# Shaping a minibinder against a DJ-1 family protein

A cysteine, the hallmark residue of the DJ-1 family, sits in a loop at the site examined here. The target was a DJ-1 family protein from a Planctomycetota bacterium, possibly one domain of a longer chain, and the binder was an 80-residue minibinder. Every structure and outcome below came from computer prediction, and no binding was measured.

Target sequence: MANERPSEDQNHWRGGHGGSCYPRRVKLAGKRIVFVLPRQGYREEEFDEPQRAAERAGGKVLVAGSCLDWASGLAGGRRPPDLLLGAVRADELDGLLFVGGYGASEYFADRRAHALARAVLAAGKPVGAICYAVSTLAAAGLLEGVEVSGHPDRADHLRACGALLRDAPVTRSGSLLTGRDPAAARPFAAAWTDLLAEG

Starting design: GLSLEEQVEEEAEEIERRGDRNAARFVREVGRRIKEEGVKDTEDLFKELEKKFGVSVFELLLRYREAFDVLFDLLREVKQ

The predicted pose of the binder on its target:
Amino acid sequence: MANERPSEDQNHWRGGHGGSCYPRRVKLAGKRIVFVLPRQGYREEEFDEPQRAAERAGGKVLVAGSCLDWASGLAGGRRPPDLLLGAVRADELDGLLFVGGYGASEYFADRRAHALARAVLAAGKPVGAICYAVSTLAAAGLLEGVEVSGHPDRADHLRACGALLRDAPVTRSGSLLTGRDPAAARPFAAAWTDLLAEG
Amino acid sequence: GLSLEEQVEEEAEEIERRGDRNAARFVREVGRRIKEEGVKDTEDLFKELEKKFGVSVFELLLRYREAFDVLFDLLREVKQ
């Protein structure tokens, strides 16, 4: 039973009368989100910002990788994966994010990554990719005729796969969210959290 | 077995044997910068050297993945 309700009528604390928590702070409660992280060369901002935003909103972030060794970032970040990519099940998660960096290339031709992304998106659940990682979704055949953001270095690849590349930091296309570069990590994280809350 | 520095040189020699001289120079210099000067952000280093040697780092990454794996392993070792 939920005892919380929004209140737009009060400008101050309601401690003496069943105060309410604005839904934004717990809007991802019970949500399980999987971030696919390259073993080497991930971009720290593109992991840290969406993770922080989702966890602040009550979501649980799990990291999937190609092996269980510590993932190492471009600027010294370290993150052990929680599980292998092959163990991730689309029906057991509420959102899937592919983290960027030069290391994202390890997943460009990965059939497990492709199949997982396709299954999650087909289920109407959020799929995100930022920076170089947008090429993984393109290679999976998911971006034909779809408006996306992505790293300019991948523009030729994205267009060759049929994507409608926008020069915007963040682009939402239905359940798909894409981001351009590390500078877009914070606006991406905000949009990602909002998208996850819709499902 | 070979040290990571020796592995970087072995990869660079193989690239050079394929005739990709600027890629070999790129790999050697990245290795040197990691070992001797330290690297705060690898992407900044890659962009700098991309201009210097006239290479596309991403095309090299795809073509010479083993060389980049060794370079990232060296980075992990030095940052330990």
């Amino acid at each position: 039973m939920a005892n919380e309700r929004p209140s737009e009528d009060q400008n101050h604390w309601r401690g003496g009368h069943g105060g309410s928590c604005y839904p934004r702070r717990v809007k991802l409660a019970g949500k399980r989100i999987v971030f696919v992280l390259p073993r080497q060369g991930y971009r720290e901002e593109e992991f840290d910002e969406p993770q922080r935003a989702a966890e602040r909103a009550g979501g649980k972030v799990l990291v999937a990788g190609s092996c269980l060794d510590w993932a190492s970032g471009l600027a010294g970040g370290r993150r052990p994966p929680d599980l292998l990519l092959g163990a991730v099940r689309a029906d057991e998660l509420d959102g899937l994010l592919f983290v960027g960096g030069y290391g994202a290339s390890e997943y460009f031709a990965d059939r497990r990554a492709h199949a997982l992304a396709r299954a999650v998106l087909a289920a109407g659940k959020p799929v995100g990719a930022i920076c170089y990682a947008v090429s993984t979704l393109a290679a999976a055949g998911l971006l034909e005729g779809v408006e996306v953001s992505g790293h300019p270095d991948r523009a030729d690849h994205l267009r060759a796969c049929g994507a409608l590349l926008r020069d915007a930091p963040v682009t939402r296309s239905g359940s798909l969210l894409t981001g351009r570069d590390p500078a877009a990590a914070r606006p991406f994280a905000a949009a990602w959290t909002d998208l996850l809350a819709e499902g | 077995g070979l040290s990571l520095e020796e592995q970087v040189e072995e990869e660079a020699e193989e690239i050079e044997r394929r005739g990709d001289r600027n890629a070999a120079r790129f790999v050697r210099e990245v290795g040197r910068r990691i070992k001797e000067e330290g690297v705060k952000d690898t992407e900044d280093l890659f962009k700098e050297l991309e201009k210097k040697f006239g290479v596309s780092v991403f095309e090299l990454l795809l073509r010479y993945r083993e060389a980049f794996d060794v370079l990232f392993d060296l980075l992990r070792e030095v940052k330990q």

Each mutant was made from the running best and compared with it. All swaps were in the binder.

## The fifth helix and the loop before the third

The first mutant carried D69Y, in the binder's fifth helix. The original Asp69 had no assignable partners, because the starting design could not be placed reliably on the target. This swap ranked lower and was discarded. The mutant's placement was also uncertain, so no contact could explain the difference.

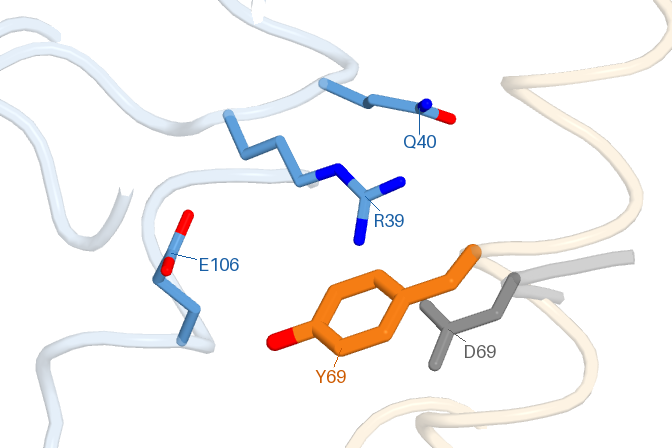
D69Y near the target's Arg39, Gln40 and Glu106, with the old side chain in gray, the new one in orange and target residues in blue. Each close-up shows one of several predicted models, with close polar atoms joined by dashes; the text goes by what most predictions agree on, which may be fewer bonds.

D41Y replaced an aspartate, likewise without defined partners, in the loop leading into the third helix. The calculation strongly favored it, and it became the running best. The binder now had a credible position, with its Tyr41 against the target's Ala75. An aromatic ring can cover such a small nonpolar patch, though that contact alone hardly accounted for so large a change.

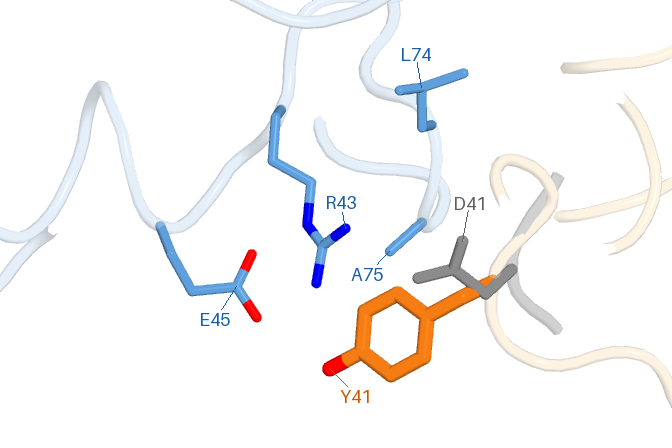
D41Y beside the target's Arg43, Glu45, Leu74 and Ala75.

## The fourth helix and its neighbors

R65W replaced a fifth-helix arginine that formed a salt bridge with the target's Glu106 and a hydrogen bond involving backbone with its Gln40, while lying near the like charge of its Arg39. A large predicted loss followed, and the swap was dropped. The binder no longer settled into a dependable position. A bulky, neutral indole probably suited this polar patch poorly compared with a flexible, positive side chain.

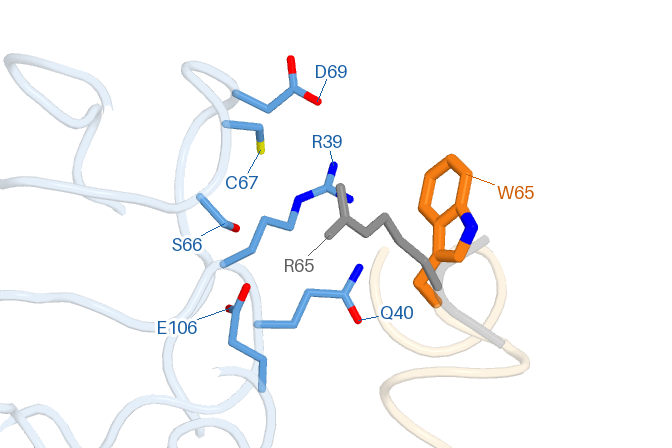
R65W among the target's Arg39, Gln40, Asp69 and Glu106.

In the fourth helix, F58P removed a ring that touched the target's Tyr102, Ser105, Phe108, Tyr132 and Arg154 and whose residue made a backbone hydrogen bond to Ser105. The ranking was essentially unchanged, so the running best stood. Proline kept both tyrosines and the hydrogen bond. The binder's Leu62 gained contact with Ser105, while its Glu50 lost hold of Tyr102. The longer reach of phenylalanine appeared dispensable.

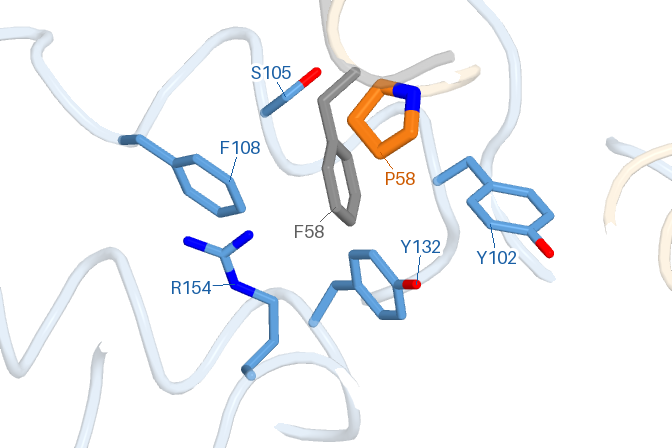
F58P with the target's Tyr102, Ser105, Phe108, Tyr132 and Arg154.

The next mutant combined F46I and R65D. The binder's Phe46, in the third helix, had rested on the target's Leu74 and Tyr102, and its Arg65 had engaged Gln40 and Glu106. The pair was predicted to destabilize the complex severely and was rejected. No trustworthy placement remained. An aspartate facing the target's Glu106 could have turned attraction into repulsion, consistent with the earlier cost of removing this arginine, but the isoleucine may also have contributed.

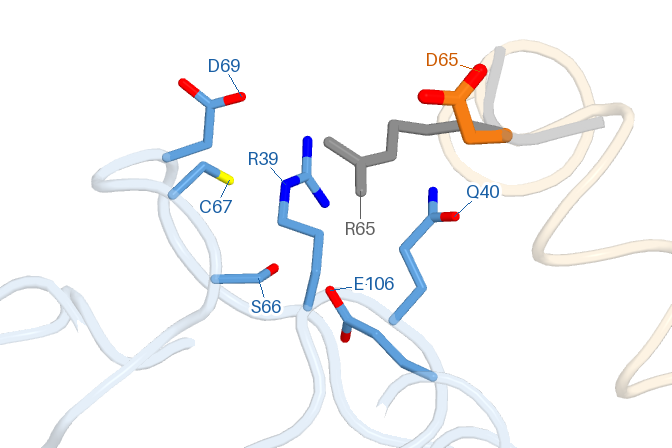
R65D, with the mutant laid onto the earlier design's pose, near the target's Arg39, Gln40, Asp69 and Glu106.

## The third helix and the helices beside it

E43Y was tried together with F58P. The binder's Glu43 had formed a salt bridge with the target's Arg43 and touched Leu74 and Tyr102, while its Phe58 lay across the patch around Tyr102 and Tyr132. This mutant ranked higher, and both swaps were carried forward. The new Tyr43 leaned on the target's Arg43 and Tyr102, with a backbone hydrogen bond to Tyr102 and another hydrogen bond to His151. Pro58 behaved as before. Because F58P alone had been neutral, the gain probably came from the tyrosine, whose ring and hydroxyl matched a partly aromatic, partly polar pocket.

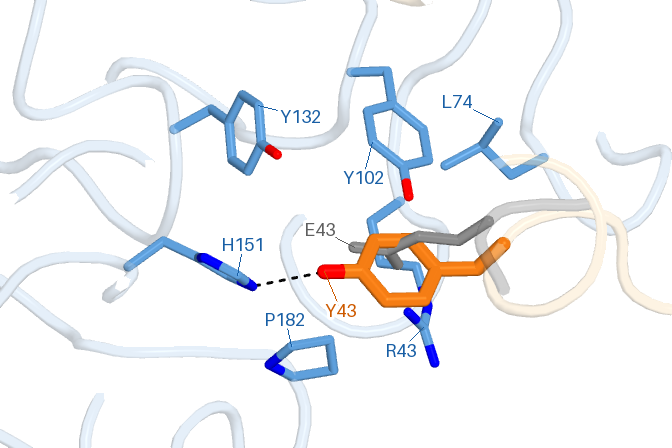
E43Y with the target's Arg43, Leu74, Tyr102, Tyr132, His151 and Pro182.

R63K altered a fourth-helix arginine with no lasting target contact. The calculation was indifferent, and the swap was not kept. Lysine found no partner either, although the binder's Leu61 picked up the target's Gln40. Conserving a charge away from the interface evidently mattered little.

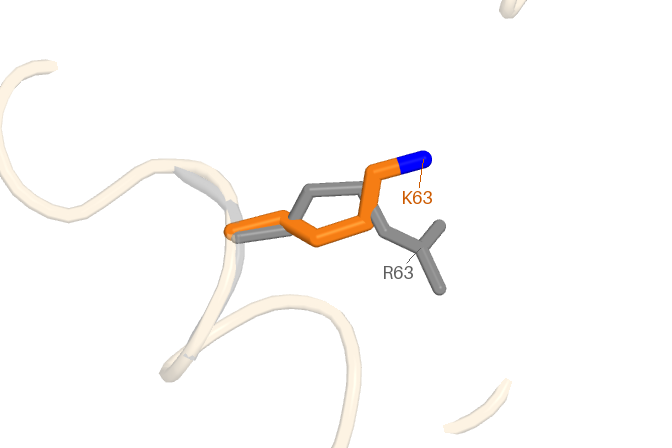
R63K, with no target residue close enough to be drawn.

Y41D and Y43W then replaced the binder's Tyr41, which lay on the target's Ala75, and its Tyr43, which engaged Arg43, Tyr102 and His151. Together they were predicted to stabilize the complex, giving a new running best. The restored Asp41 kept the Ala75 contact and formed a salt bridge with the target's Arg43. Trp43 retained the backbone hydrogen bond to Tyr102 and spread over the target's Arg43, Leu74, Tyr102, Cys131, His151 and Pro182. Elsewhere, the binder's Leu61 met the target's Gln40, and its Phe72 met Gly41.

The indole plausibly filled the pocket more completely while the aspartate supplied a counter-charge at the rim, but neither swap was isolated. Asp41 had also been present in the poorly placed starting design, so its value probably depended on its surroundings.

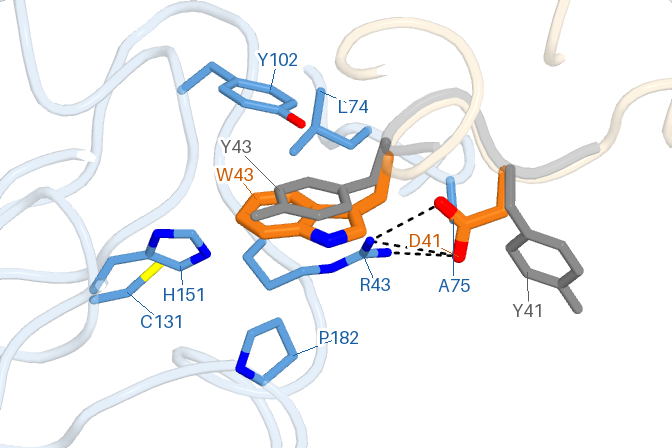
Y43W and Y41D with the target's Arg43, Leu74, Ala75, Tyr102, Cys131, His151 and Pro182.

K40G and L61Q changed a loop lysine that only grazed the target's Ala75 and a fourth-helix leucine seated against its Gln40 and Tyr102. The combination was disfavored by the calculation and set aside. Gly40 brushed Leu74 and Ala75, and Gln61 traded its nonpolar contacts for a hydrogen bond to the backbone of Gln40. The binder's Glu50 regained Tyr102, but its Trp43 shifted toward Tyr132, losing Arg43, Cys131 and the backbone bond to Tyr102. Either a polar residue at position 61 or a looser loop could have unsettled the tryptophan.

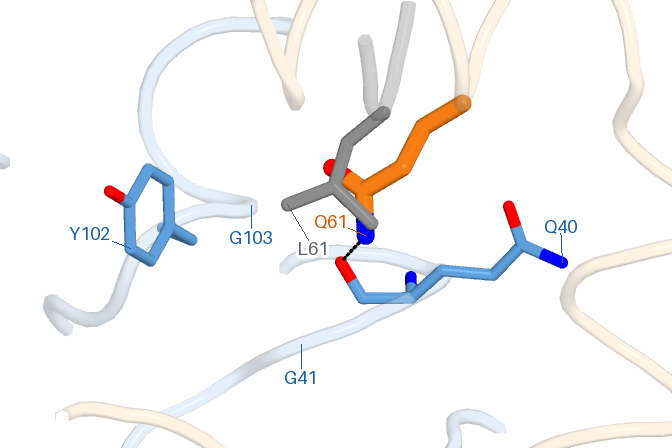
L61Q beside the target's Gln40, Gly41, Tyr102 and Gly103.

## The face against the target's Ser72 to Arg78

D69N and R76Y both lay in the fifth helix. The binder's Asp69 had a salt bridge to the target's Arg39 and a hydrogen bond to Gln40. Its Arg76 hydrogen-bonded to Ser72 and touched Gly76 and the similarly charged Arg78. Neither gain nor loss was predicted, and the running best was retained. Asn69 kept the bond to Gln40, and Tyr76 lay against Arg78. The binder's Asp73 now paired with Arg78, its Arg65 touched Arg39 and its Phe72 reached Gln40. These additions, with relief of the like-charge repulsion, may have offset the lost bonds.

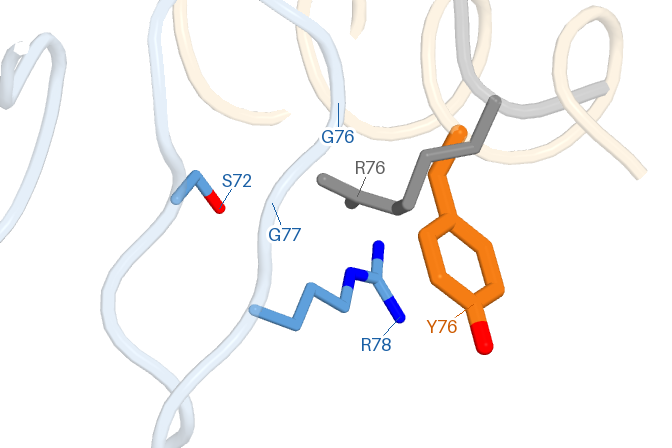
R76Y near the target's Ser72, Gly76, Gly77 and Arg78.

D41P and F72Y replaced the aspartate that engaged the target's Arg43 and Ala75 and a fifth-helix phenylalanine that covered its Gly41, Ser72 and Leu74. The mutant ranked far lower and was abandoned. Pro41 scarcely reached Leu74 and Ala75, and Tyr72 exchanged Gly41 for Gly73. The binder's Thr42 lost its hydrogen bonds to the backbone of Leu74, while its Trp43 gained Tyr132 but lost the backbone bond to Tyr102. Proline may have distorted the entry to the third helix, although the added hydroxyl at position 72 could have shared the blame.

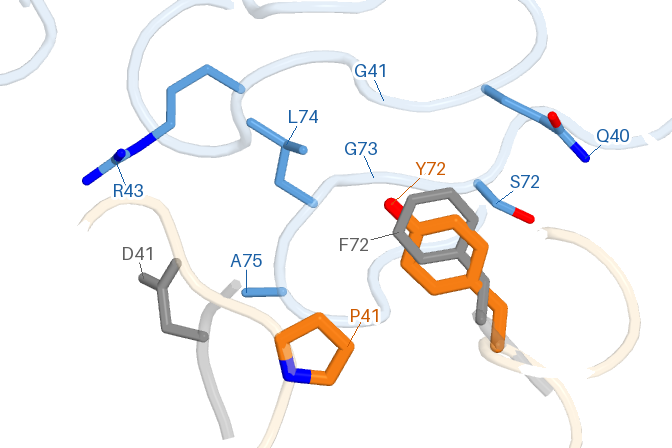
F72Y and D41P with the target's Gly41, Arg43, Ser72, Gly73, Leu74 and Ala75.

In K47P with L75Y, the outgoing third-helix lysine had a salt bridge to the target's Asp153, and the fifth-helix leucine sat on its Ala75 and Gly76. These swaps were expected to hurt and were not adopted. Tyr75 kept the leucine's partners and Pro47 touched Tyr102, but the binder's Trp43 again lost its backbone bond to that residue. Proline lacks the amide hydrogen that a helix needs, so local distortion was a plausible, unproven cause.

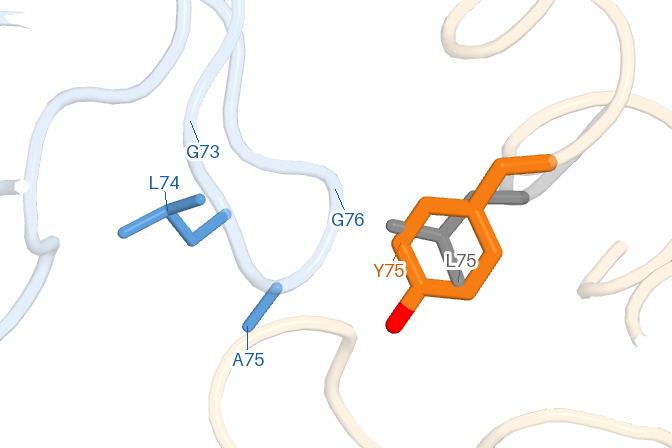
L75Y over the target's Gly73, Leu74, Ala75 and Gly76.

F72P and R76H removed the ring covering the target's Gly41, Ser72 and Leu74 and the arginine spanning Ser72, Gly76 and Arg78. The result was a predicted loss, leaving the running best in place. Pro72 reached only Ser72, and His76 only Arg78. Although the binder's Asp73 paired with Arg78, its Trp43, Pro58 and Leu61 lost Cys131, Tyr102 and Gln40, respectively. Since an earlier mutant had tolerated losing Arg76, the small, helix-breaking proline was the likelier cause.

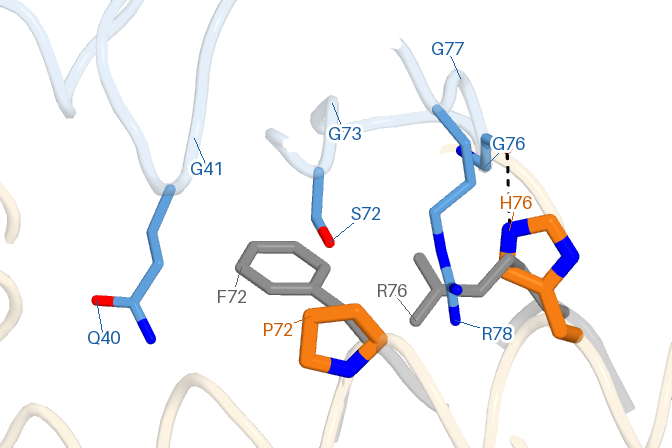
F72P and R76H with the target's Gly41, Ser72, Gly76 and Arg78.

## The third helix and its entry loop

F46M exchanged the binder ring lying against the target's Leu74 and Tyr102. The two designs ranked about equally, and phenylalanine stayed. Methionine kept both partners, though the binder's Pro58 slipped off Tyr102. A flexible hydrophobic chain apparently could stand in for the ring.

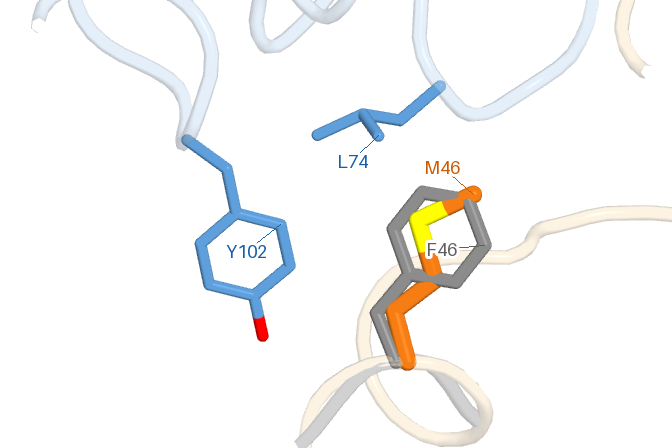
F46M beside the target's Leu74 and Tyr102.

K47N replaced the lysine paired with the target's Asp153. It was expected neither to help nor to hurt, and was not carried forward. Asn47 gave up the salt bridge and made a backbone hydrogen bond with Tyr102. The charge pair therefore seemed replaceable, suggesting that its loss alone had not caused the decline of the mutant containing K47P.

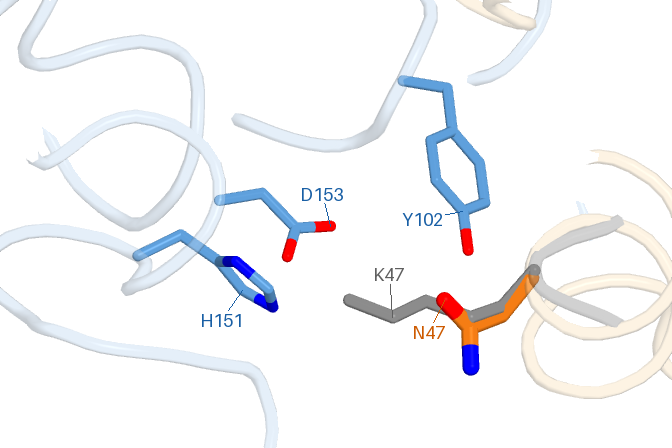
K47N near the target's Tyr102, His151 and Asp153.

K40I and D41M put hydrophobic residues in place of the loop lysine skimming the target's Ala75 and the aspartate engaging its Arg43 and Ala75. The calculation heavily disfavored the pair, and it was rejected. Ile40 made only glancing contact with Ala75, as did Met41 with Leu74, and the binder's Phe72 left the target's Gly41. The loop had surrendered a salt bridge and its seat on Ala75 for almost no new burial, which probably explained the cost, though the swaps could not be separated.

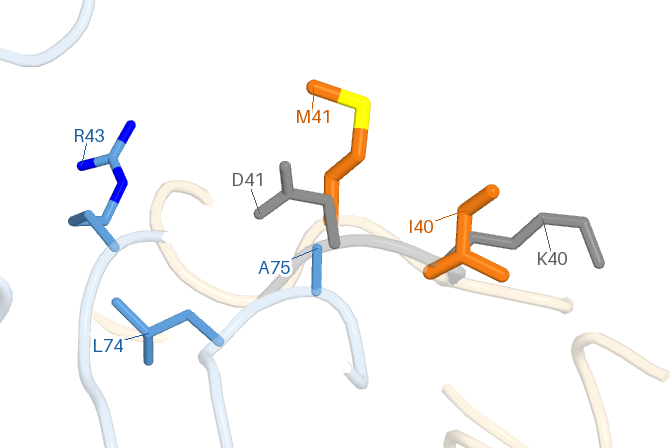
D41M and K40I with the target's Arg43, Leu74 and Ala75.

## What the target wants from a binder

The best design overall came from the mutant carrying Y41D and Y43W. It ranked far above the start and had a confidently predicted interface, yet differed from it only by E43W and F58P.

Final design: GLSLEEQVEEEAEEIERRGDRNAARFVREVGRRIKEEGVKDTWDLFKELEKKFGVSVPELLLRYREAFDVLFDLLREVKQ

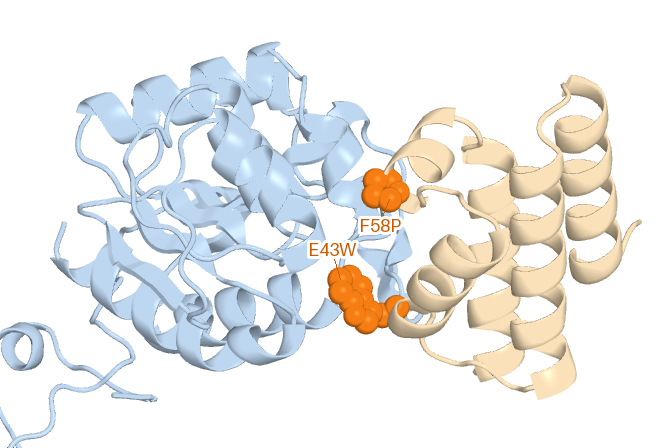
The whole final complex, with the target in pale blue, the binder in pale orange and the side chains that differ from the start as orange spheres.

The predictions favored a large aromatic residue at binder position 43, with tryptophan filling the pocket lined by the target's Arg43, Leu74, Tyr102, Cys131, His151 and Pro182. Beside it, they favored a residue 41 that stayed seated on Ala75, as aspartate and tyrosine could, and a Thr42 bonded to the backbone of Leu74. Nonpolar binder side chains surrounded the target's Tyr102: phenylalanine or methionine at 46, valine at 57, proline or phenylalanine at 58 and leucine at 61. The binder's Phe72 and Leu75 covered the target's stretch from Ser72 to Gly76, and arginine was preferred at binder position 65, in the polar patch by Gln40.

Binder positions 47, 63, 69 and 76 accepted some substitutions with little predicted effect. The calculation disfavored tryptophan at 65 and, before the binder had a reliable placement, tyrosine at 69. It also disfavored paired swaps that included aspartate at 65, glutamine at 61, hydrophobic residues at 40 and 41, or proline at 41, 47 or 72, although those individual effects were never isolated.